Nanobody variants against an archaeal DUF6782 domain-containing protein

Target sequence: MNSKERLKLSWKITNHINKKFCKNRLIIDKILFFNSIRKSKGCGVVHGFYDSNSKMIGIKNDISLIEQIETLCHELTHAYQHQIEKNNKLVHNKVGNKIFSKFMKSTEDILKISLSR

Starting nanobody (VHH) binder, numbered sequentially like the target: DVQLVESGGGLVQPGGSLRLSCAYSGSTIFIKSIDWYRQAPGKERELVAGINLGLLGEADSTNYADSVKGRFTISRDSAKNTVYLQMNSLKPEDTAVYYCNAEKPGFGGKESYWGQGTQVTVSS

Backbone model:
């Protein structure tokens, strides 16, 4: 999958989730794929981020497509926590895990259609 | 949620062969790995063989415990959503309940799913 197709799929997933779970009230200004220039010292590798100020999502470029889509759903869950739940603390809790699971399940439905073509 | 159903266990003589099947269903697209574990009576559950699932033309990758290398082969039929464990040259030490395990991403970590297990008994 080339970078244009990947970005198009990422927006398809984002827009679907926004419509289905957020009443189109989620604002994502930009989705960017970034290359790792340098590994974090002694830590795991950051796969992505959601920036609450700019409402941007960044996804690491040098991971598999399935991991990138997983990361997108992860960062959309943080965007939901921030914008829909009105929570500035982006934490991994039970409520967040349920939301993430719904996003992942709904994304599987999109991927089944896209992969079967 | 992921459902796993193991089959193919049974009684076999030393030196014999069995093929175990793990059928996986439910929310399967994001499964990262399917692994076989075994647990003999009075022992800890141990990894036997694992397969990391490739996507979009990427090849699957496999790994094996040292005790089964060269005798066991793990494989996948993605059309059937099934992982196989071909067990050759079976020894009495291979007697155990064999469990299939799937791992997929969770929000704060990994999510792990287990089957009910299938008994393998190697006895003369």
């Amino acid at each position: 999958m080339n970078s244009k197709e990947r970005l198009k799929l990422s927006w398809k997933i984002t827009n679907h989730i926004n419509k289905k779970f957020c009443k189109n009230r989620l604002i994502i200004d930009k989705i960017l794929f970034f290359n790792s220039i340098r590994k974090s010292k002694g830590c795991g590798v950051v796969h992505g981020f959601y920036d609450s100020n700019s409402k941007m999502i960044g996804i690491k470029n040098d991971i598999s497509l399935i991991e990138q889509i997983e990361t997108l759903c992860h960062e959309l869950t943080h965007a939901y926590q921030h914008q829909i739940e009105k929570n500035n603390k982006l934490v991994h809790n039970k409520v967040g895990n349920k939301i993430f699971s719904k996003f992942m399940k709904s994304t599987e439905d999109i991927l089944k259609i896209s992969l079967s073509r | 949620d992921v459902q796993l159903v193991e089959s193919g266990g049974g009684l076999v003589q030393p030196g014999g062969s069995l093929r175990l099947s793990c059928a996986y269903s439910g929310s399967t697209i994001f499964i990262k790995s399917i692994d076989w574990y075994r647990q003999a009576p009075g022992k800890e559950r141990e990894l036997v063989a694992g397969i990391n699932l490739g996507l979009l033309g990427e090849a699957d990758s496999t790994n094996y415990a040292d005790s089964v290398k060269g005798r066991f082969t793990i494989s996948r039929d993605s059309a059937k959503n099934t992982v196989y464990l071909q067990m050759n040259s079976l020894k009495p030490e291979d007697t155990a309940v064999y469990y299939c395990n799937a791992e997929k991403p969770g929000f704060g970590g990994k999510e792990s799913y287990w089957g009910q297990g299938t008994q393998v008994t190697v006895s003369s």

All structures and changes in binding described here came from computation, not measurement.

1. With p.Pro105Ile and p.Gly106Lys in CDR3, the variant underperformed the starting sequence in silico. Binder Pro105 had rested against target Glu70, and Gly106 had grazed target Phe100. The variant could not be placed reliably on the target, so its contacts were unknown. Replacing a rigid proline and a flexible glycine may have reshaped the loop.

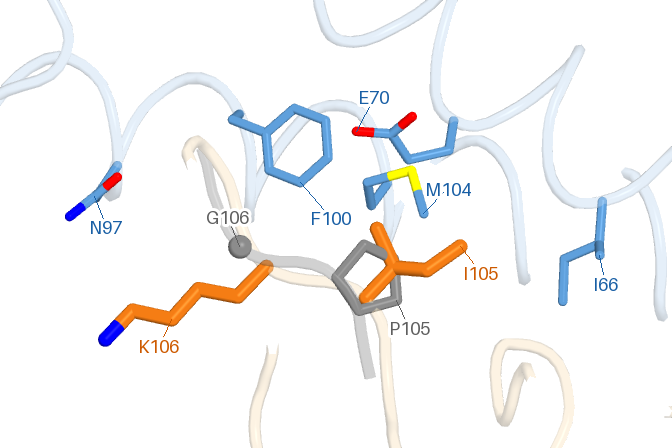
Close-up of p.Pro105Ile and p.Gly106Lys near target Glu70, Asn97 and Phe100, with old side chains gray, new ones orange and target residues blue. Throughout, dashed lines are the polar contacts of just the one model drawn; a bond that most other predictions lack is treated as absent in the text.

2. Substitutions p.Lys32Tyr in CDR1 and p.Asn52Arg in CDR2 decreased predicted affinity. Binder Lys32 had formed salt bridges with Glu67 and Glu70 on a target helix, which neutral tyrosine could not reproduce, while Asn52 had no consistent partner. No dependable binding mode emerged to show which substitution mattered.

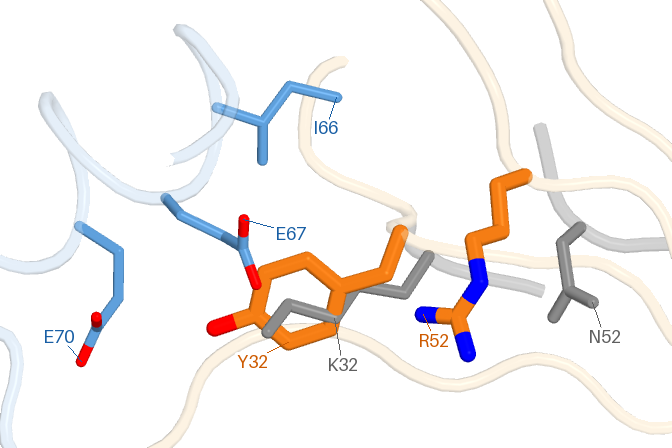
The sites of p.Lys32Tyr and p.Asn52Arg, with target Ile66, Glu67 and Glu70.

3. Combining p.Ile29Phe and p.Phe30Leu in CDR1 with p.Phe107Tyr in CDR3 left predicted affinity about the same. Binder Phe29 kept isoleucine's contacts with target Glu108, Leu111 and Lys112 and added a backbone hydrogen bond to Glu108. Leu30 retained only target Glu108, giving up Ile66, Ile69, Met104 and Leu111. Tyr107 stayed in the pocket lined by target His74, Thr77, His78, His92, Gly96, Asn97 and Phe100, but lost Gln81 and the backbone hydrogen bond to Asn97. Gains and losses may have cancelled, and the parent sequence was retained.

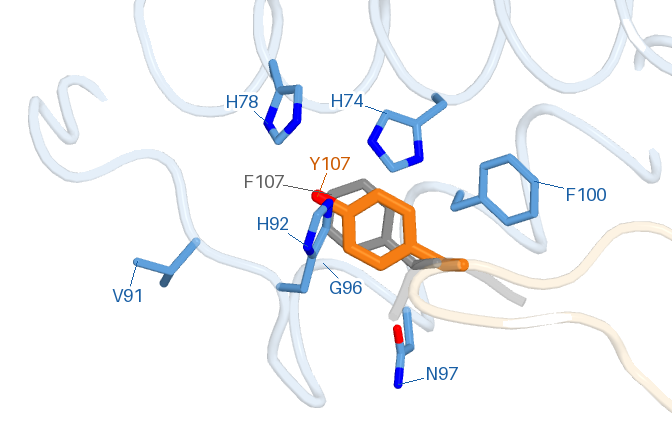
Substitution p.Phe107Tyr among target His74, His78, His92, Asn97 and Phe100.

4. The variant carrying p.Leu55Ile in CDR2 and p.Gly108Ser in CDR3 matched the parent sequence in silico. Binder Ile55 lay against target Ile66, as leucine had. Ser108 hydrogen-bonded to target Asn97, which glycine had only brushed, but binder Phe107 lost its backbone bond to that residue. One bond apparently replaced another, and neither substitution was kept.

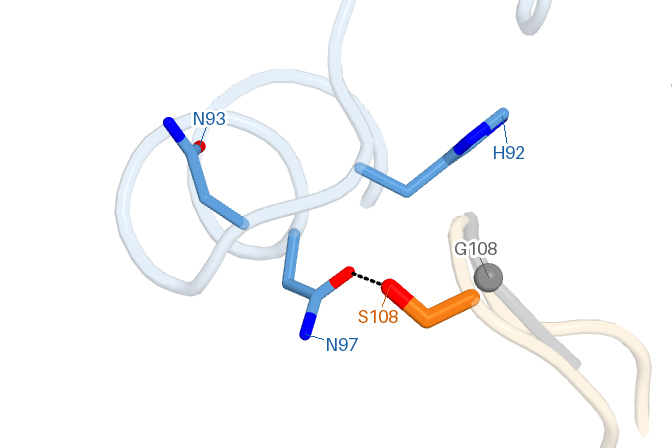
Substitution p.Gly108Ser beside target His92, Asn93 and Asn97.

5. After p.Ser27Phe in CDR1 and p.Phe107Leu, the modelled interface was about as good as before, so the parent sequence stood. Binder Phe27, like serine, made only glancing contact with target Glu108. Leu107 preserved the backbone bond to target Asn97 and all the pocket contacts except Gln81, suggesting that a nonpolar side chain could fill this site without an aromatic ring.

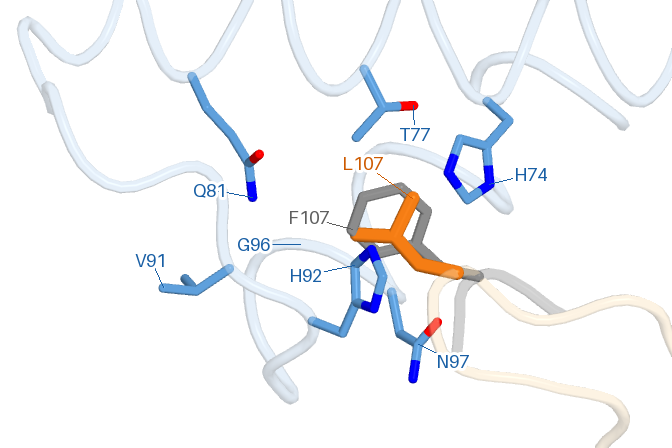
Substitution p.Phe107Leu with target His74, Thr77, Gln81, His92 and Asn97.

6. The CDR1 pair p.Gly26Ala and p.Lys32Leu had no clear effect on predicted affinity and was not adopted. Binder position 26 made no lasting contact with either residue. Leu32 traded the salt bridges with target Glu67 and Glu70 for nonpolar contact with Ile66, while binder Thr28 and the backbone of Ile29 gained hydrogen bonds to target Glu108. The salt bridges thus seemed replaceable when other contacts compensated.

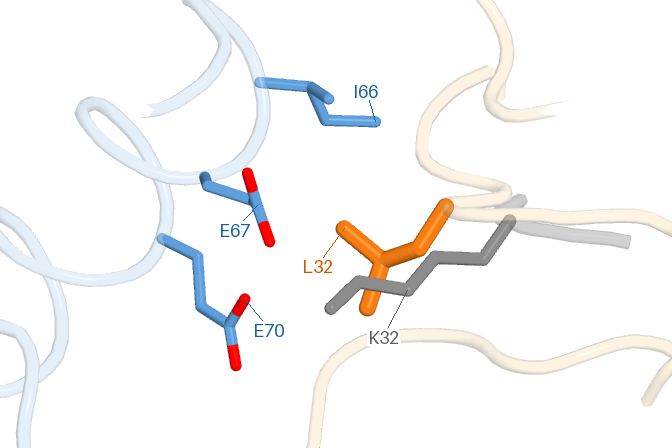
Substitution p.Lys32Leu next to target Ile66, Glu67 and Glu70.

7. Together, p.Lys32Tyr and the CDR3 substitution p.Glu103Arg were predicted to destabilize the complex severely. Binder Glu103 had not engaged the target consistently, and the variant's placement was too uncertain to interpret. Tyrosine again removed the charge facing target Glu67 and Glu70. Since leucine had been tolerated there, the bulky ring was a likelier problem than charge loss alone, although tyrosine was never tested by itself.

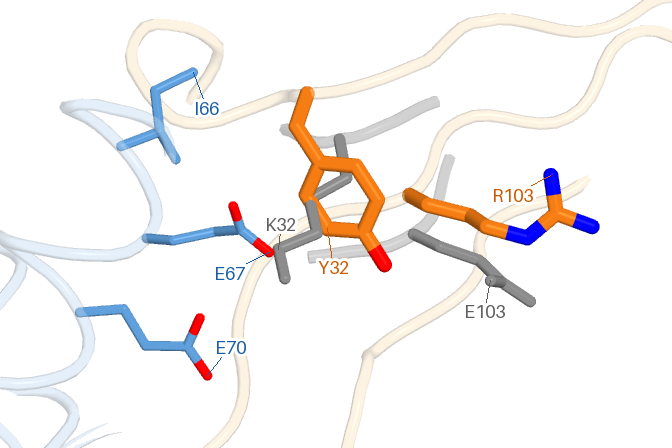
The sites of p.Lys32Tyr and p.Glu103Arg, with target Ile66, Glu67 and Glu70.

8. With p.Lys32Val and p.Gly106Leu, the modelled interface deteriorated. No reliable complex was obtained. Valine could not pair with target Glu67 or Glu70 and may have been too short to compensate as leucine had. Alternatively, the binder's Gly106, close to target Phe100, may have left little room for a large side chain.

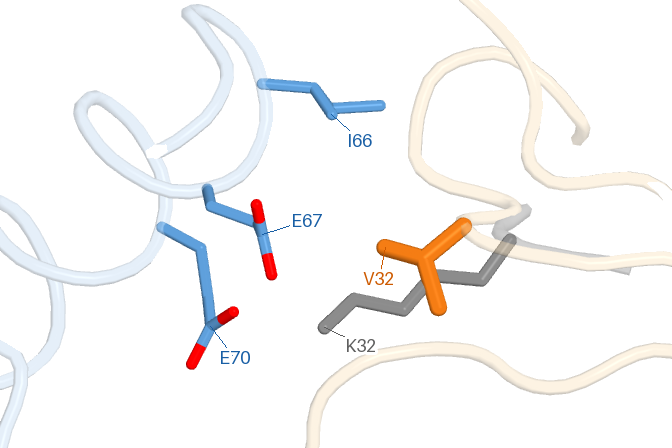
Substitution p.Lys32Val alongside target Ile66, Glu67 and Glu70.

9. Pairing p.Phe30Leu with p.Gly108Ser increased predicted affinity, and this variant became the parent sequence. Binder Leu30 now kept phenylalanine's contacts with target Ile66, Ile69, Met104, Glu108 and Leu111. Ser108 lay against target His92 and hydrogen-bonded to Asn97, while binder Phe107 lost its own bond to Asn97. Binder Ile29 also reached target Leu115, and Leu55 reached target Leu65, although binder Lys32 lost its bridge to target Glu67. Both substitutions had appeared in neutral variants, so the gain seemed to depend on context, perhaps through broader nonpolar contact.

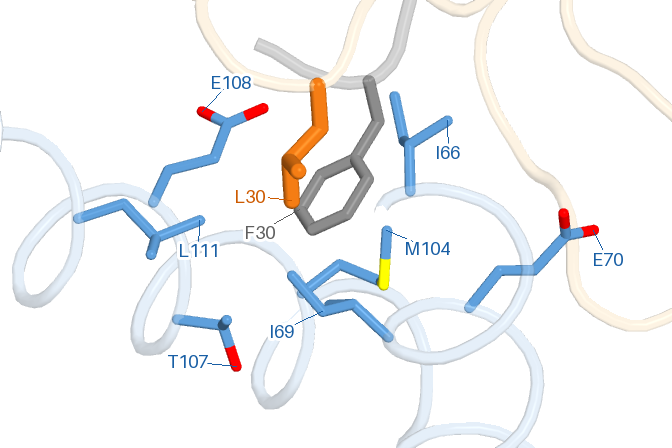
Substitution p.Phe30Leu among target Ile66, Ile69, Met104, Glu108 and Leu111.

10. The variant with p.Ile29Leu and p.Glu103Lys outperformed the parent sequence in silico and replaced it. Binder Leu29 kept target Glu108, Leu111 and Leu115, let go of Lys112 and gained a backbone hydrogen bond to Glu108. Binder Lys32 settled against target Glu70, whereas Leu30 withdrew from target Ile69, Met104 and Leu111. Lys103, like glutamate, had no regular partner. The new bond or the charge reversal near an acidic surface could have helped, but their effects were not separated.

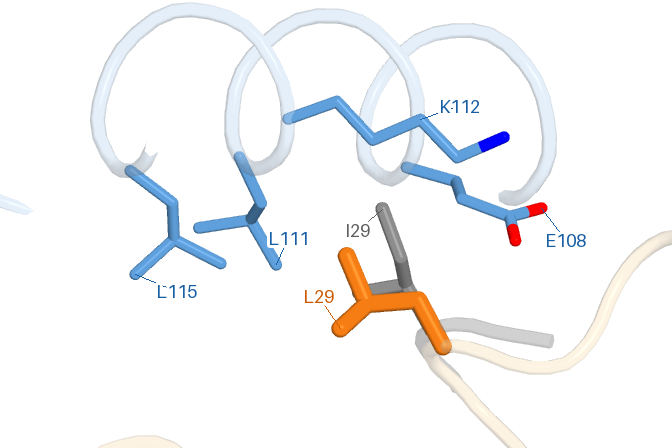
Substitution p.Ile29Leu against target Glu108, Leu111, Lys112 and Leu115.

11. Adding p.Asn52Arg with the CDR3 substitutions p.Lys110Pro and p.Ser112Asp improved the modelled interface, and all three were carried forward. None of these binder positions touched the target consistently before or after, so contacts did not explain the gain. Proline may have stiffened CDR3. Arg52 was evidently acceptable in this background, which cast further suspicion on Tyr32 in variant 2.

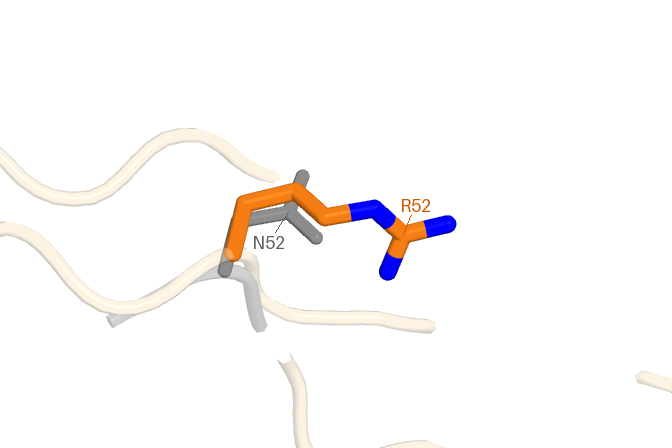
The site of p.Asn52Arg, with no target residue close enough to be drawn.

12. Substitutions p.Ser27Arg and p.Ser108Ala were predicted to stabilize the complex, giving a new parent sequence. Binder Ser27 had only skimmed target Glu108. Arginine formed salt bridges with target Glu108 and Asp109, lay along Lys105 and hydrogen-bonded to its backbone. Binder Lys104 also regained the bridge to target Glu108 seen in the starting design. These additions probably outweighed the like charges of target Lys105 and Lys112 nearby, the loss of binder Ser108's bond to target Asn97, and binder Leu30's departure from target Ile66.

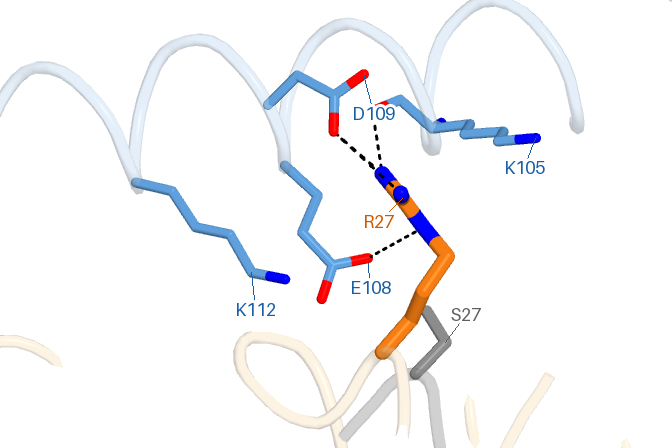
Substitution p.Ser27Arg with target Lys105, Glu108, Asp109 and Lys112.

13. On introducing p.Leu56Arg in CDR2 and p.Phe107Ile, predicted affinity fell sharply. Binder Arg56 kept target Leu115 but exchanged Leu65 for Met1, bringing a charge to a nonpolar patch. Ile107 touched only target Asn97 and Ser101, abandoning His74, Thr77, His78, His92, Gly96 and Phe100. Since leucine and tyrosine had both occupied that pocket, isoleucine's branching next to the backbone may have hindered entry, though Arg56 could also have contributed.

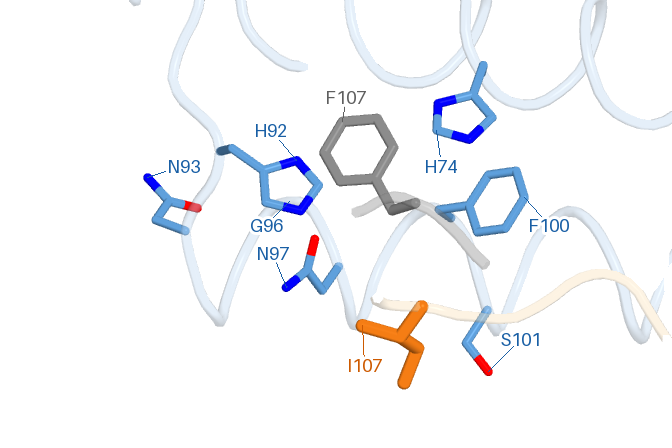
Substitution p.Phe107Ile near target His74, His92, Asn97, Phe100 and Ser101.

14. With p.Arg27Lys and p.Gly106Leu, the variant greatly underperformed the parent sequence in silico. Binder Lys27 remained near the like charge of target Lys105 but lost arginine's backbone bond to it and the bridges to Glu108 and Asp109. Binder Lys104 lost its bridge to target Glu108 too. Positive charge alone seemed insufficient without arginine's reach and broad hydrogen-bonding group. Leu106 only grazed target Glu70, Phe100 and Ser101, and may have shared responsibility.

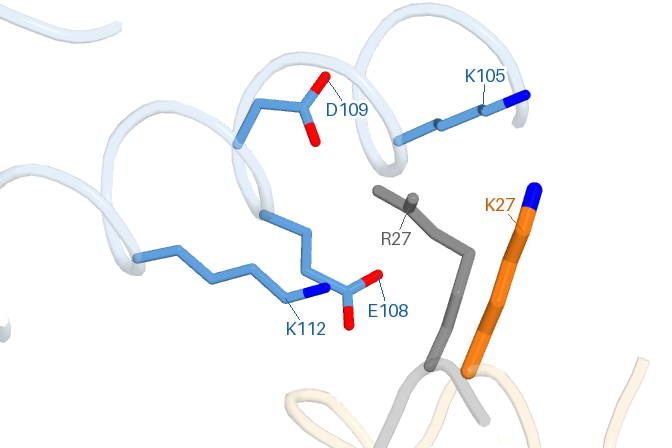
Substitution p.Arg27Lys beside target Lys105, Glu108, Asp109 and Lys112.

15. Substitutions p.Gly26Ile in CDR1 and p.Glu58Ser in CDR2 caused a large decrease in predicted affinity. In the parent sequence, binder Glu58 lay against target Ser64 and Leu65 and hydrogen-bonded to the Leu65 backbone, where a loop entered a helix. The shorter serine held none of these contacts. Position 26 still had no steady partner, but neighbouring Arg27 lost its backbone bond to target Lys105 and its packing against Lys105 and Glu108, perhaps because isoleucine distorted CDR1.

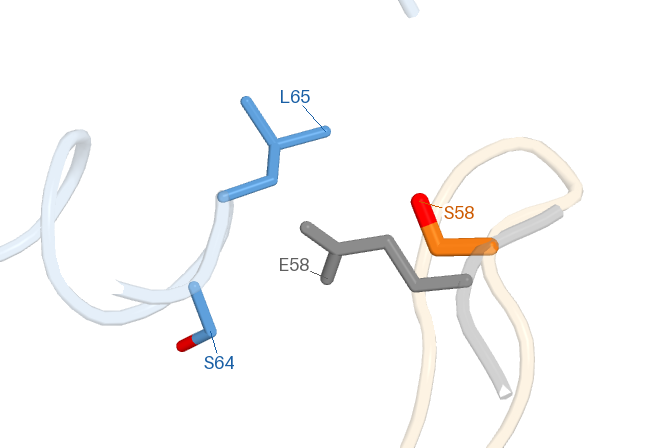
Substitution p.Glu58Ser next to target Ser64 and Leu65.

16. When p.Leu30Ser, p.Leu56Phe and the CDR3 substitution p.Lys104Gln were combined, the modelled interface deteriorated markedly. The binder shifted on the target. Its Ser30 touched target Glu70 in place of Glu108, and Phe56 kept target Leu115 but moved from Leu65 to Ile66. Uncharged Gln104 lost the salt bridge with target Glu108, and binder Arg27 lost its hold on target Lys105. Weaker anchoring around Glu108 plausibly allowed the shift, though no single substitution could be blamed.

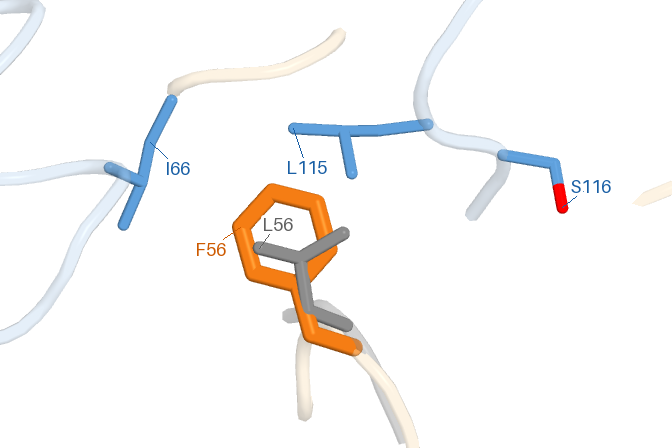
Substitution p.Leu56Phe with target Ile66, Leu115 and Ser116, the old binder overlaid on the new pose.

17. Restoring earlier residues through p.Arg27Ser, p.Leu30Phe and p.Ala108Ser lowered predicted affinity. Binder Phe30 spread across target Ile69, Met104, Thr107, Glu108 and Leu111, and Ser108 again hydrogen-bonded to target Asn97. Ser27, however, offered only a hydrogen bond to target Glu108 in place of arginine's network, and binder Lys104 lost its salt bridge. The recovered contacts apparently could not make up for the charged ones.

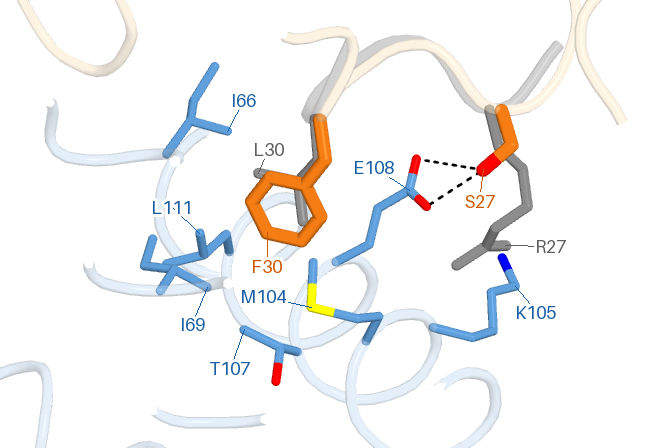
Substitutions p.Leu30Phe and p.Arg27Ser with target Ile69, Met104, Lys105, Glu108 and Leu111.

Variant 12 was the best design overall, far outperforming the starting sequence in silico with a confidently modelled interface. It carried p.Ser27Arg, p.Ile29Leu, p.Phe30Leu, p.Asn52Arg, p.Glu103Lys, p.Gly108Ala, p.Lys110Pro and p.Ser112Asp.

Final sequence: DVQLVESGGGLVQPGGSLRLSCAYSGRTLLIKSIDWYRQAPGKERELVAGIRLGLLGEADSTNYADSVKGRFTISRDSAKNTVYLQMNSLKPEDTAVYYCNAKKPGFAGPEDYWGQGTQVTVSS

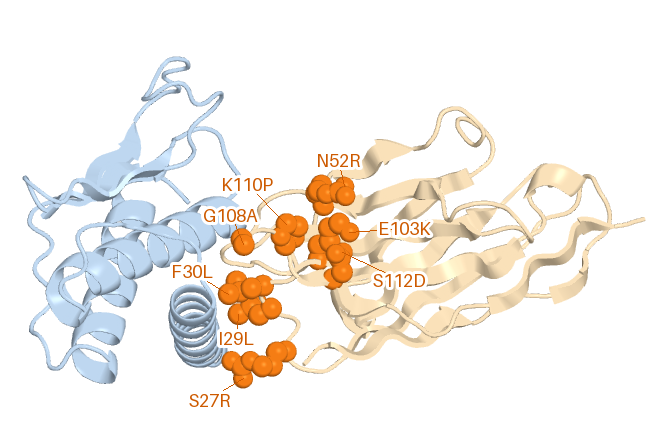
The whole final complex, with the target pale blue, the binder pale orange and side chains that differ from the start as orange spheres.

The predictions favored a binder that paired positive charges with the target's helical acids: Arg27 with target Glu108 and Asp109, Lys104 with target Glu108, and Lys32 with target Glu70, although leucine was tolerated at 32. Nonpolar support came from binder Leu29 against target Leu111 and Leu115, and from Leu55 and Leu56 across target Leu65, Ile66 and Leu115. Leucine was retained at binder position 30, and Glu58 supplied a hydrogen bond to the backbone of target Leu65. In CDR3, Pro105 covered target Glu70, Phe100 and Met104, while Phe107 filled the histidine-lined pocket, which also accepted tyrosine or leucine.

The predictions disfavored variants with binder Lys27 or a return to Ser27, tyrosine or valine at 32, a large side chain in place of Gly106, or isoleucine at 26, 105 or 107. The same held for replacing Leu56, shortening Glu58, making position 30 polar or neutralizing Lys104. Because every substitution was tested alongside others, these preferences remained inferences about individual positions.